Target, a DUF3077 domain-containing protein from Pseudomonas: MSPDAAVKPDTLEGHVFTVVKGLSTESILTTLSETLASANAMANDLAFDLEGSRRHVALGLQQLIELGTLLANRALDDIELPQPPR

Starting minibinder: SFSERLEDAAEFLEEYLDEGLDADERKEFDKILDLMEDVADRILEILENSDDDDEEEKEELMEETRQFKRVLRSLK

Modelled complex:
Amino acid sequence: MSPDAAVKPDTLEGHVFTVVKGLSTESILTTLSETLASANAMANDLAFDLEGSRRHVALGLQQLIELGTLLANRALDDIELPQPPR
Amino acid sequence: SFSERLEDAAEFLEEYLDEGLDADERKEFDKILDLMEDVADRILEILENSDDDDEEEKEELMEETRQFKRVLRSLK
């Protein structure tokens, strides 16, 4: 049993950062973008059921999520991926 | 612009954050901020390791990403 953290965890290695830079990097950013989209959907649901200051917080959070997603997408475009991921 | 949209969102949140969330909601809000900060850190790593001839475009995106990270930290 290797104590090296770079050795693979349990199963699917799509979430483990590897030396395959372009593919691993894209997978990590895609996962984070999906996580941000899920958080945005939850914020929208909260805003619908909320009033006043609580609703304002949910909407402000939504703006931050949109901006973060925009940065992630621009970074993905900037590295000129050789092939789109499957 | 990105910078202006970001500062508007930050100012908006700073005004309502303490009134608008209970302790459980604030905990979830902070988790989302942590996730976005991780994304920003990852973007900076990608750009810093990029062998890119267009230094001006790269620098602009890095600066916007650093600003985004600063705002996230200021809200915690």

None of these binders was made or assayed; all structures and binding effects are predictions.

## Step 1

Tyr16→Met + Leu17→Val + Phe68→Asn is predicted to bind far more weakly than the starting design, our first reference. The variant cannot be placed reliably on the target. In the reference, binder Tyr16 meets target Ser53 and His56, binder Leu17 meets target Val57, and binder Phe68 sits among target Leu64, Leu67, Gly68 and Leu71. A small polar asparagine seems ill-suited to that leucine patch, though any of the three mutations could contribute.

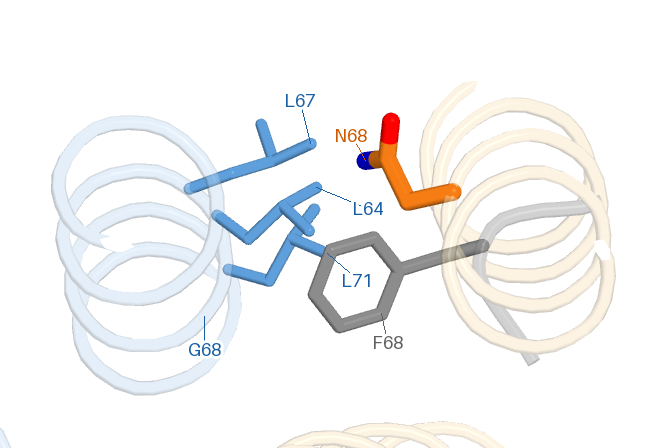
Phe68→Asn by target Leu64, Leu67, Gly68 and Leu71, with the old side chain gray, the new one orange and target residues blue. Here and below, any dashes link polar atoms that lie close in one sampled model; only those that persist from model to model count as bonds in the text.

## Step 2

With Leu35→Phe + Glu64→Lys + Phe68→Gly, predicted binding is much weaker, and no dependable complex emerges. Binder position 35, beside target Thr35, becomes bulkier, and the binder's Glu64, which forms a salt bridge with target Arg74, reverses charge. Removing the binder's Phe68 ring is a suspect shared with step 1.

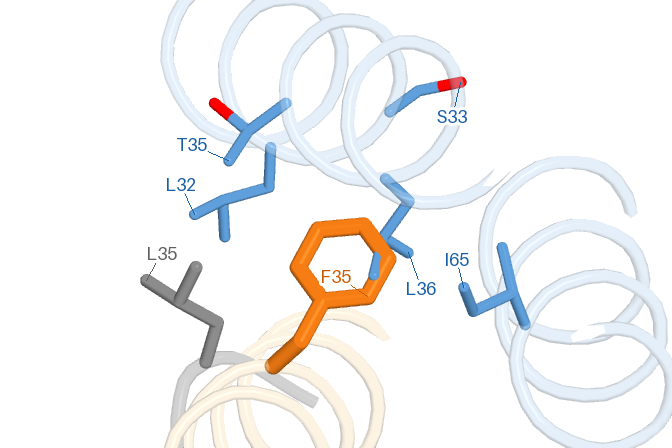
Leu35→Phe, overlaid on the earlier pose, by target Leu32, Ser33, Thr35, Leu36 and Ile65.

## Step 3

Thr65→Val leaves predicted binding about the same. On binder helix 3, valine swaps a hydroxyl for a methyl and firms up a marginal contact with target Leu71. Lost contacts elsewhere, including binder Glu19's hydrogen bond to target Ser53, may offset this.

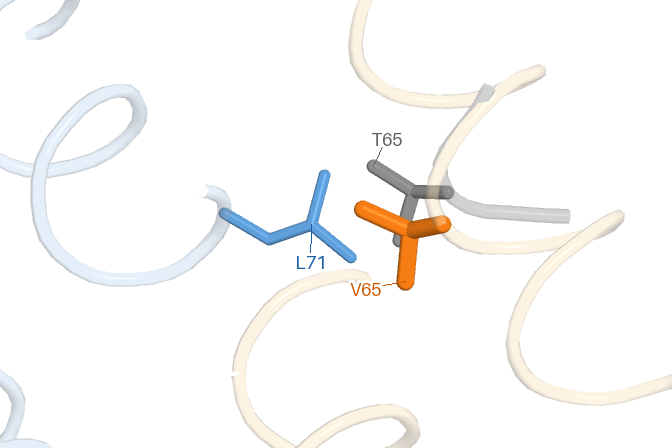
Thr65→Val beside target Leu71.

## Step 4

Arg5→Ala + Leu17→Met + Phe29→Asp is predicted to bind far more weakly, with no trustworthy placement on the target. In the reference, binder Arg5 lies against target Leu67, while binder Leu17 and Phe29 both cover target Val57, and Phe29 also reaches target Leu61. Burying aspartate's charge there is plausibly costly, but that mutation is not isolated.

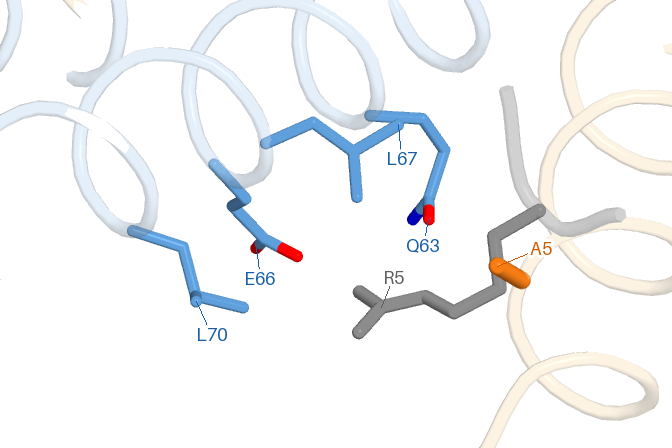
Arg5→Ala, overlaid on the earlier pose, by target Gln63, Glu66, Leu67 and Leu70.

## Step 5

Weaker binding is predicted for Arg5→Met + Leu17→Phe + Ile32→Leu. The binder's Met5 and Phe17 keep their partners, target Leu67 and Val57. Binder Leu32 keeps target Leu61 but loses Ile65, and binder Phe68 slips off target Leu67. All three new side chains are hydrophobic, so shape may be the problem.

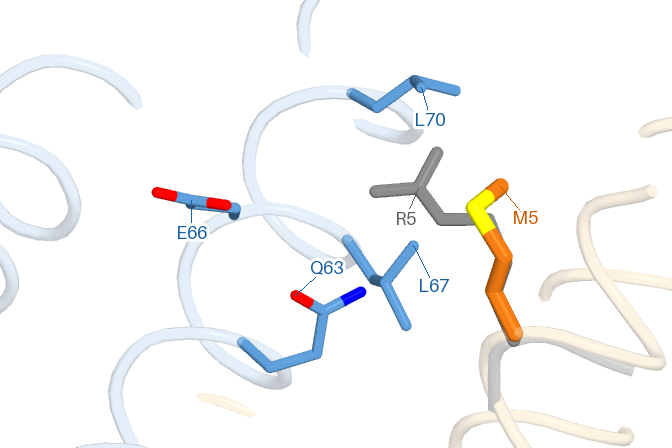
Arg5→Met near target Gln63, Glu66, Leu67 and Leu70.

## Step 6

Leu21→Tyr + Met36→Phe + Arg42→Trp makes no appreciable difference to predicted binding. In the binder's first loop, Tyr21 adds a hydrogen bond to the backbone of target Arg54. On binder helix 2, Phe36 keeps target Leu36 and Ile65 but loses Leu64, and Trp42 only grazes target Leu32, whereas arginine rested on target Ile28. Gains and losses may cancel.

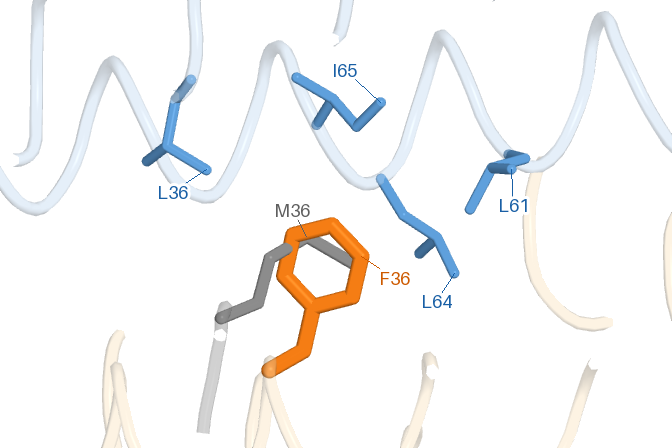
Met36→Phe among target Leu36, Leu61, Leu64 and Ile65.

## Step 7

Glu45→Phe is predicted to bind far more tightly and becomes the reference. The glutamate, late in binder helix 2, had no lasting target contact; the ring brushes target Ile28. Elsewhere, binder Phe12 gains target Leu59 and binder Glu25 gains target Leu46 and Leu50, while some other contacts disappear. Replacing a charge beside a hydrophobic surface probably helps, but so light a touch does not explain the size of the gain.

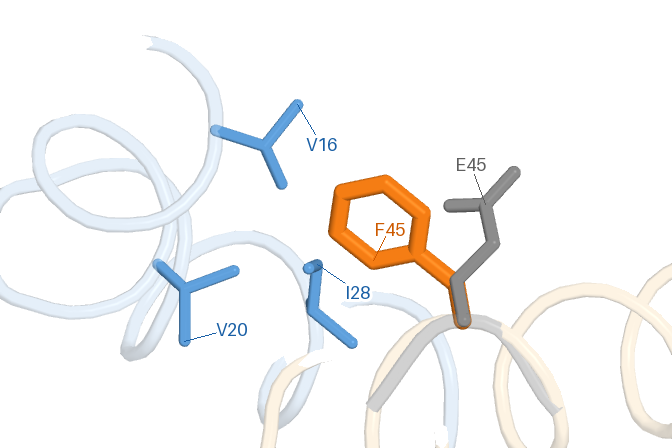
Glu45→Phe, with the old binder overlaid on the new pose, near target Val16, Val20 and Ile28.

## Step 8

For Glu25→Gln + Phe29→Val + Lys31→Arg, all on binder helix 2, the prediction is tighter binding, and all three carry forward. Binder Gln25 gives up the salt bridge to target Arg54 but stays against target Leu46 and Leu50, where a neutral side chain may be more comfortable. Binder Val29 keeps target Leu61 and releases Val57, and binder Arg31 keeps target Met42. The binder's Leu13 and Leu33 now reach target Leu61, and its Gly20 backbone hydrogen-bonds to target Arg54. The smaller valine may let the helices settle closer, though credit cannot be divided.

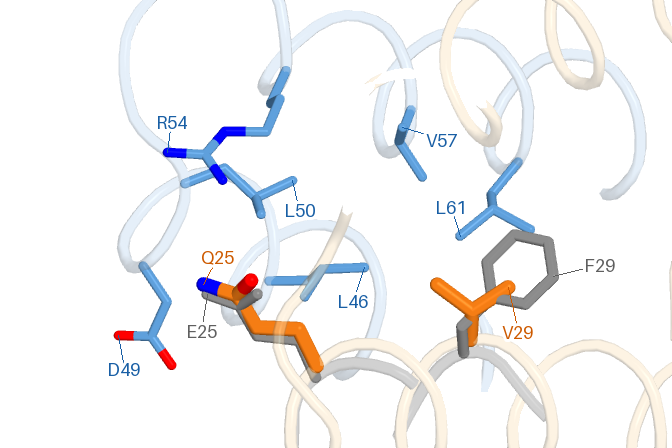
Glu25→Gln + Phe29→Val by target Leu46, Asp49, Leu50, Arg54, Val57 and Leu61.

## Step 9

Leu13→Val + Asp51→Pro + Asp53→Arg is predicted to bind about as well as the reference. The binder's shorter Val13 keeps target Gly60 and Leu61 but loses Val57. In the binder's second loop, Pro51 finds no steady partner, while the previously unengaged position 53 gains a salt bridge to target Asp78 and a hydrogen bond to target Ala75's backbone. These bring no net gain.

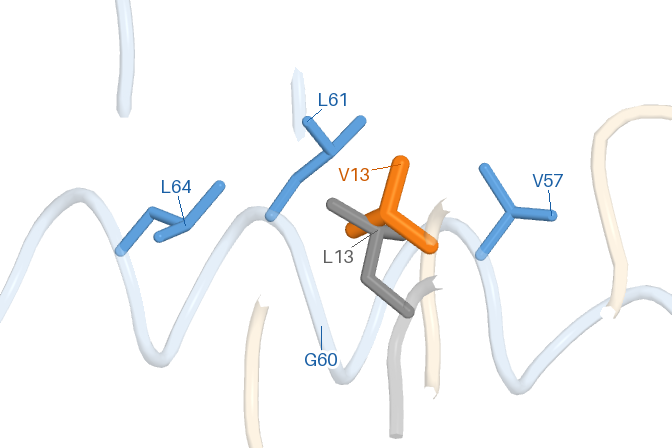
Leu13→Val by target Val57, Gly60, Leu61 and Leu64.

## Step 10

Predicted binding holds level with Asp52→Ser. The binder's loop aspartate sat close to the like charge of target Asp78, and serine offers a hydrogen bond instead. Water may already screen the repulsion, leaving little to gain.

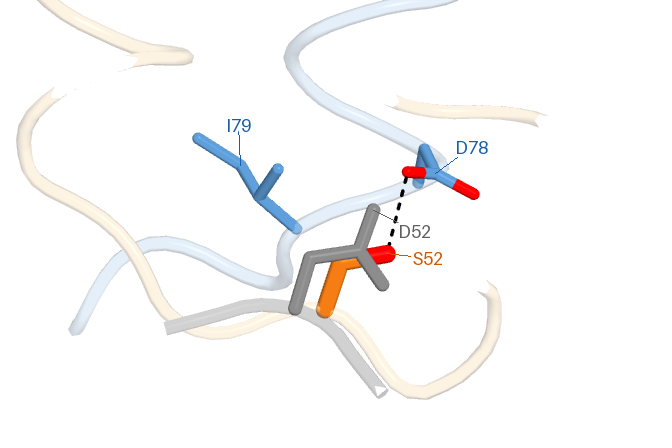
Asp52→Ser near target Asp78 and Ile79.

## Step 11

Phe2→Tyr + Leu21→Ser + Phe45→Asp is predicted to bind much more weakly. Binder Tyr2 keeps target Leu67 and Leu71 and adds a hydrogen bond to the former's backbone. However, binder Ser21 loses target Val57, and binder Asp45 loses target Ile28. Returning an acid to position 45 roughly undoes step 7, making it a likely contributor, perhaps alongside the lost leucine.

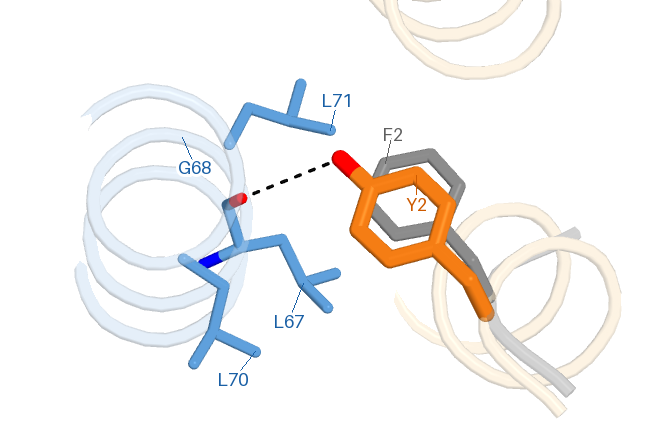
Phe2→Tyr by target Leu67, Gly68, Leu70 and Leu71.

## Step 12

The variant Leu13→Arg + Val29→Gln + Arg31→Lys is predicted to bind more weakly. Binder Arg13 and Gln29 both still touch target Leu61, and binder Lys31 still meets target Met42, but binder positions 13 and 17 both lose target Val57. Charged and polar groups now face a hydrophobic surface, where shedding water probably goes unrewarded.

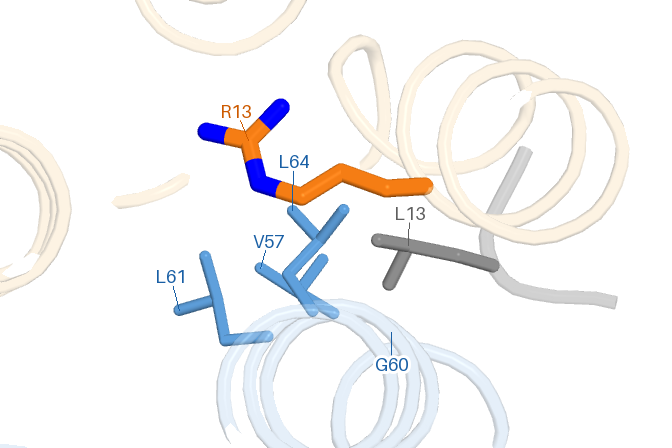
Leu13→Arg by target Val57, Gly60, Leu61 and Leu64.

## Step 13

Glu28→Thr has essentially no effect on predicted binding. The glutamate on binder helix 2 skimmed target Met42 and Leu46. Threonine sits more firmly against that leucine, but binder Leu35 loses target Met42, perhaps an even trade.

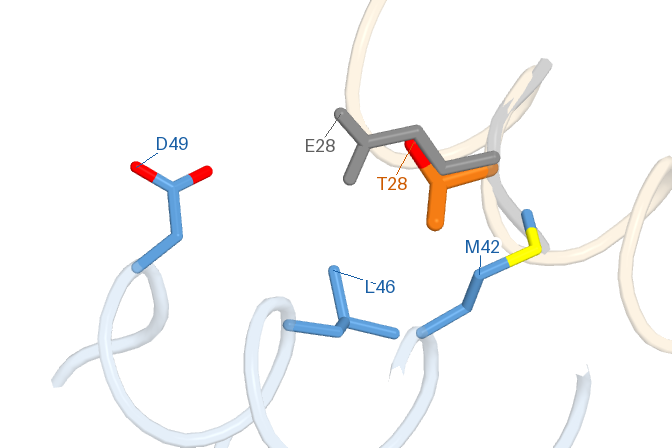
Glu28→Thr near target Met42, Leu46 and Asp49.

## Step 14

After Leu6→Val, predicted binding is much as before. The shorter side chain on binder helix 1 hardly reaches target Leu67, but binder Phe68 picks up that contact and binder Ala9 gains target Leu64. The neighbors appear to compensate.

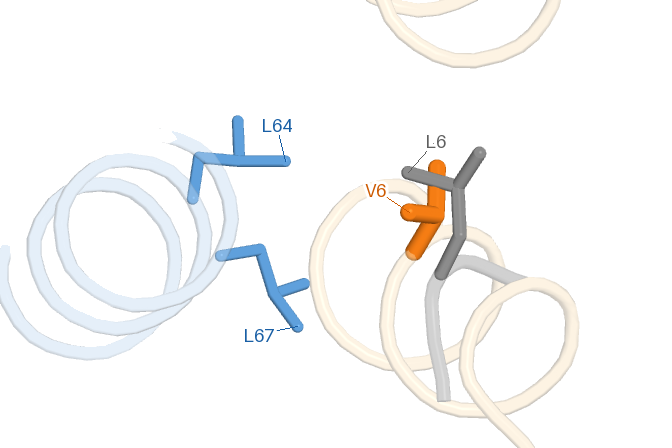
Leu6→Val by target Leu64 and Leu67.

## Step 15

Arg42→Ile is predicted to bind more tightly and gives a new reference. Both side chains lie against target Thr31 and Leu32, but isoleucine covers them without bringing a charge. Binder Gln25 also gains a hydrogen bond to target Arg54, and binder Met36 reaches target Ala39. Tryptophan here brought no gain in step 6, albeit alongside other mutations, so compact shape may matter as well as hydrophobicity.

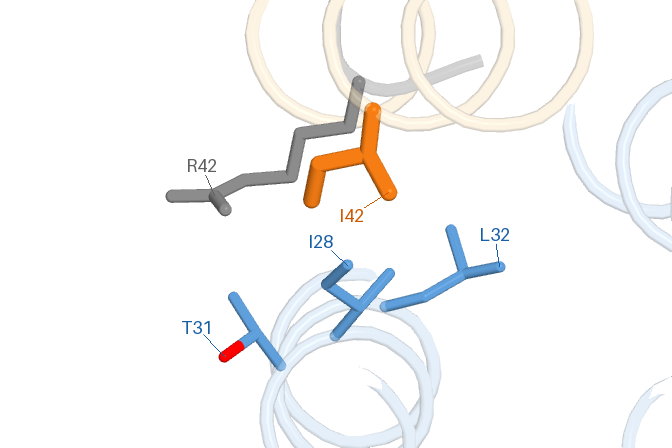
Arg42→Ile by target Ile28, Thr31 and Leu32.

## Step 16

Phe12→Gln + Asp18→Glu + Asp53→Arg yields no clear change in predicted binding. Binder Gln12 abandons the ring's contacts with target His56, Leu59 and Gly60, and binder position 18 stays unengaged. Binder Arg53 pairs with target Asp78 and hydrogen-bonds to the backbone of target Arg74 and Ala75. Either the ring is dispensable or other changes mask its loss.

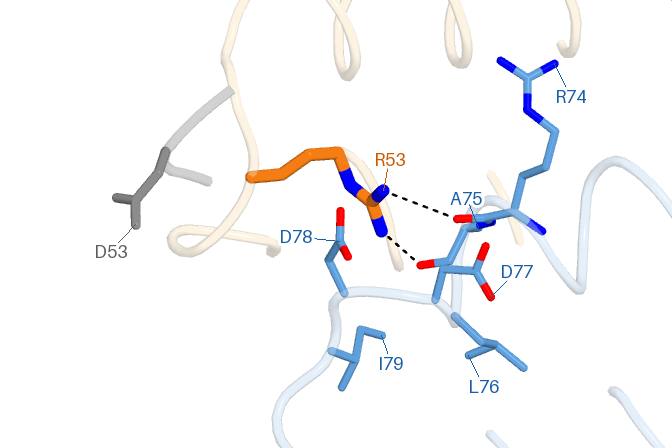
Asp53→Arg, with the old binder overlaid on the new pose, by the target stretch from Arg74 to Ile79.

## Step 17

Asp51→Pro is predicted to bind about as tightly as the reference. The binder's loop aspartate had no steady partner, and proline makes only glancing contact with target Phe17 and Glu80. Binder Gln25 and Glu64 lose their polar links to target Arg54 and Arg74, respectively, with no evident net cost.

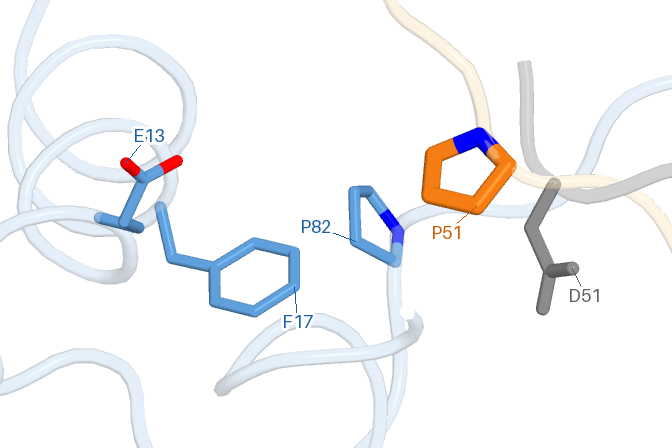
Asp51→Pro near target Glu13, Phe17 and Pro82.

## Step 18

On its own, Asp53→Arg leaves predicted binding essentially unchanged. Binder Arg53 again forms the salt bridge to target Asp78 and hydrogen bonds to the backbone of target Arg74 and Ala75, where aspartate made no steady contact. Meanwhile binder Ile46 loses target Ile79 and binder Leu61 loses target Ala75, so the new polar contacts may merely replace nonpolar ones.

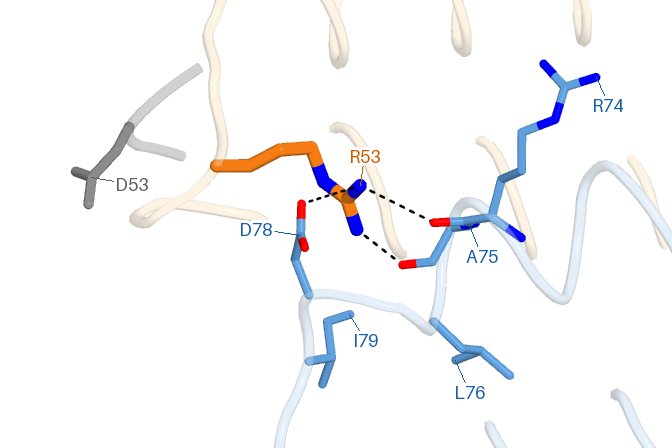
Asp53→Arg by target Arg74, Ala75, Leu76, Asp78 and Ile79.

## What the predictions favor

The best design is the reference from step 15, carrying Glu25→Gln + Phe29→Val + Lys31→Arg + Arg42→Ile + Glu45→Phe. It has a confidently modelled interface and is predicted to bind far more tightly than the start.

Final minibinder: SFSERLEDAAEFLEEYLDEGLDADQRKEVDRILDLMEDVADIILFILENSDDDDEEEKEELMEETRQFKRVLRSLK

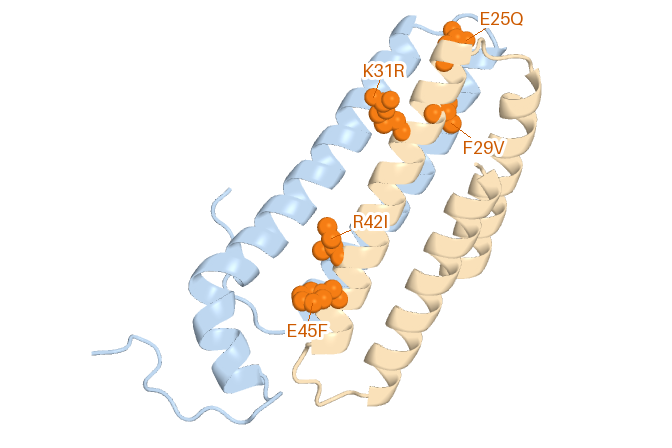
The final complex, with the target pale blue, the binder pale orange and side chains that differ from the start as orange spheres.

The predictions favor hydrophobic cover along the target's helices. The clearest evidence, from single mutations, supports an aromatic ring at binder position 45 and a compact aliphatic side chain at 42, facing target Ile28, Thr31 and Leu32. Grouped mutations suggest keeping binder positions 13, 17, 21, 29 and 32 nonpolar around target Val57 and Leu61, with valine sufficient at 29, and keeping binder Phe68 against target Leu64 and Leu71. Neutral glutamine at binder position 25 appears to suit target Leu50 and Arg54.

They disfavor an acid at binder position 45 and, less certainly, polar or charged side chains at 13 and 29 or loss of the ring at 68. Extra hydrogen bonds and salt bridges from the binder's loop to target Asp78 bring no predicted gain; matching the target's nonpolar surface appears to matter more.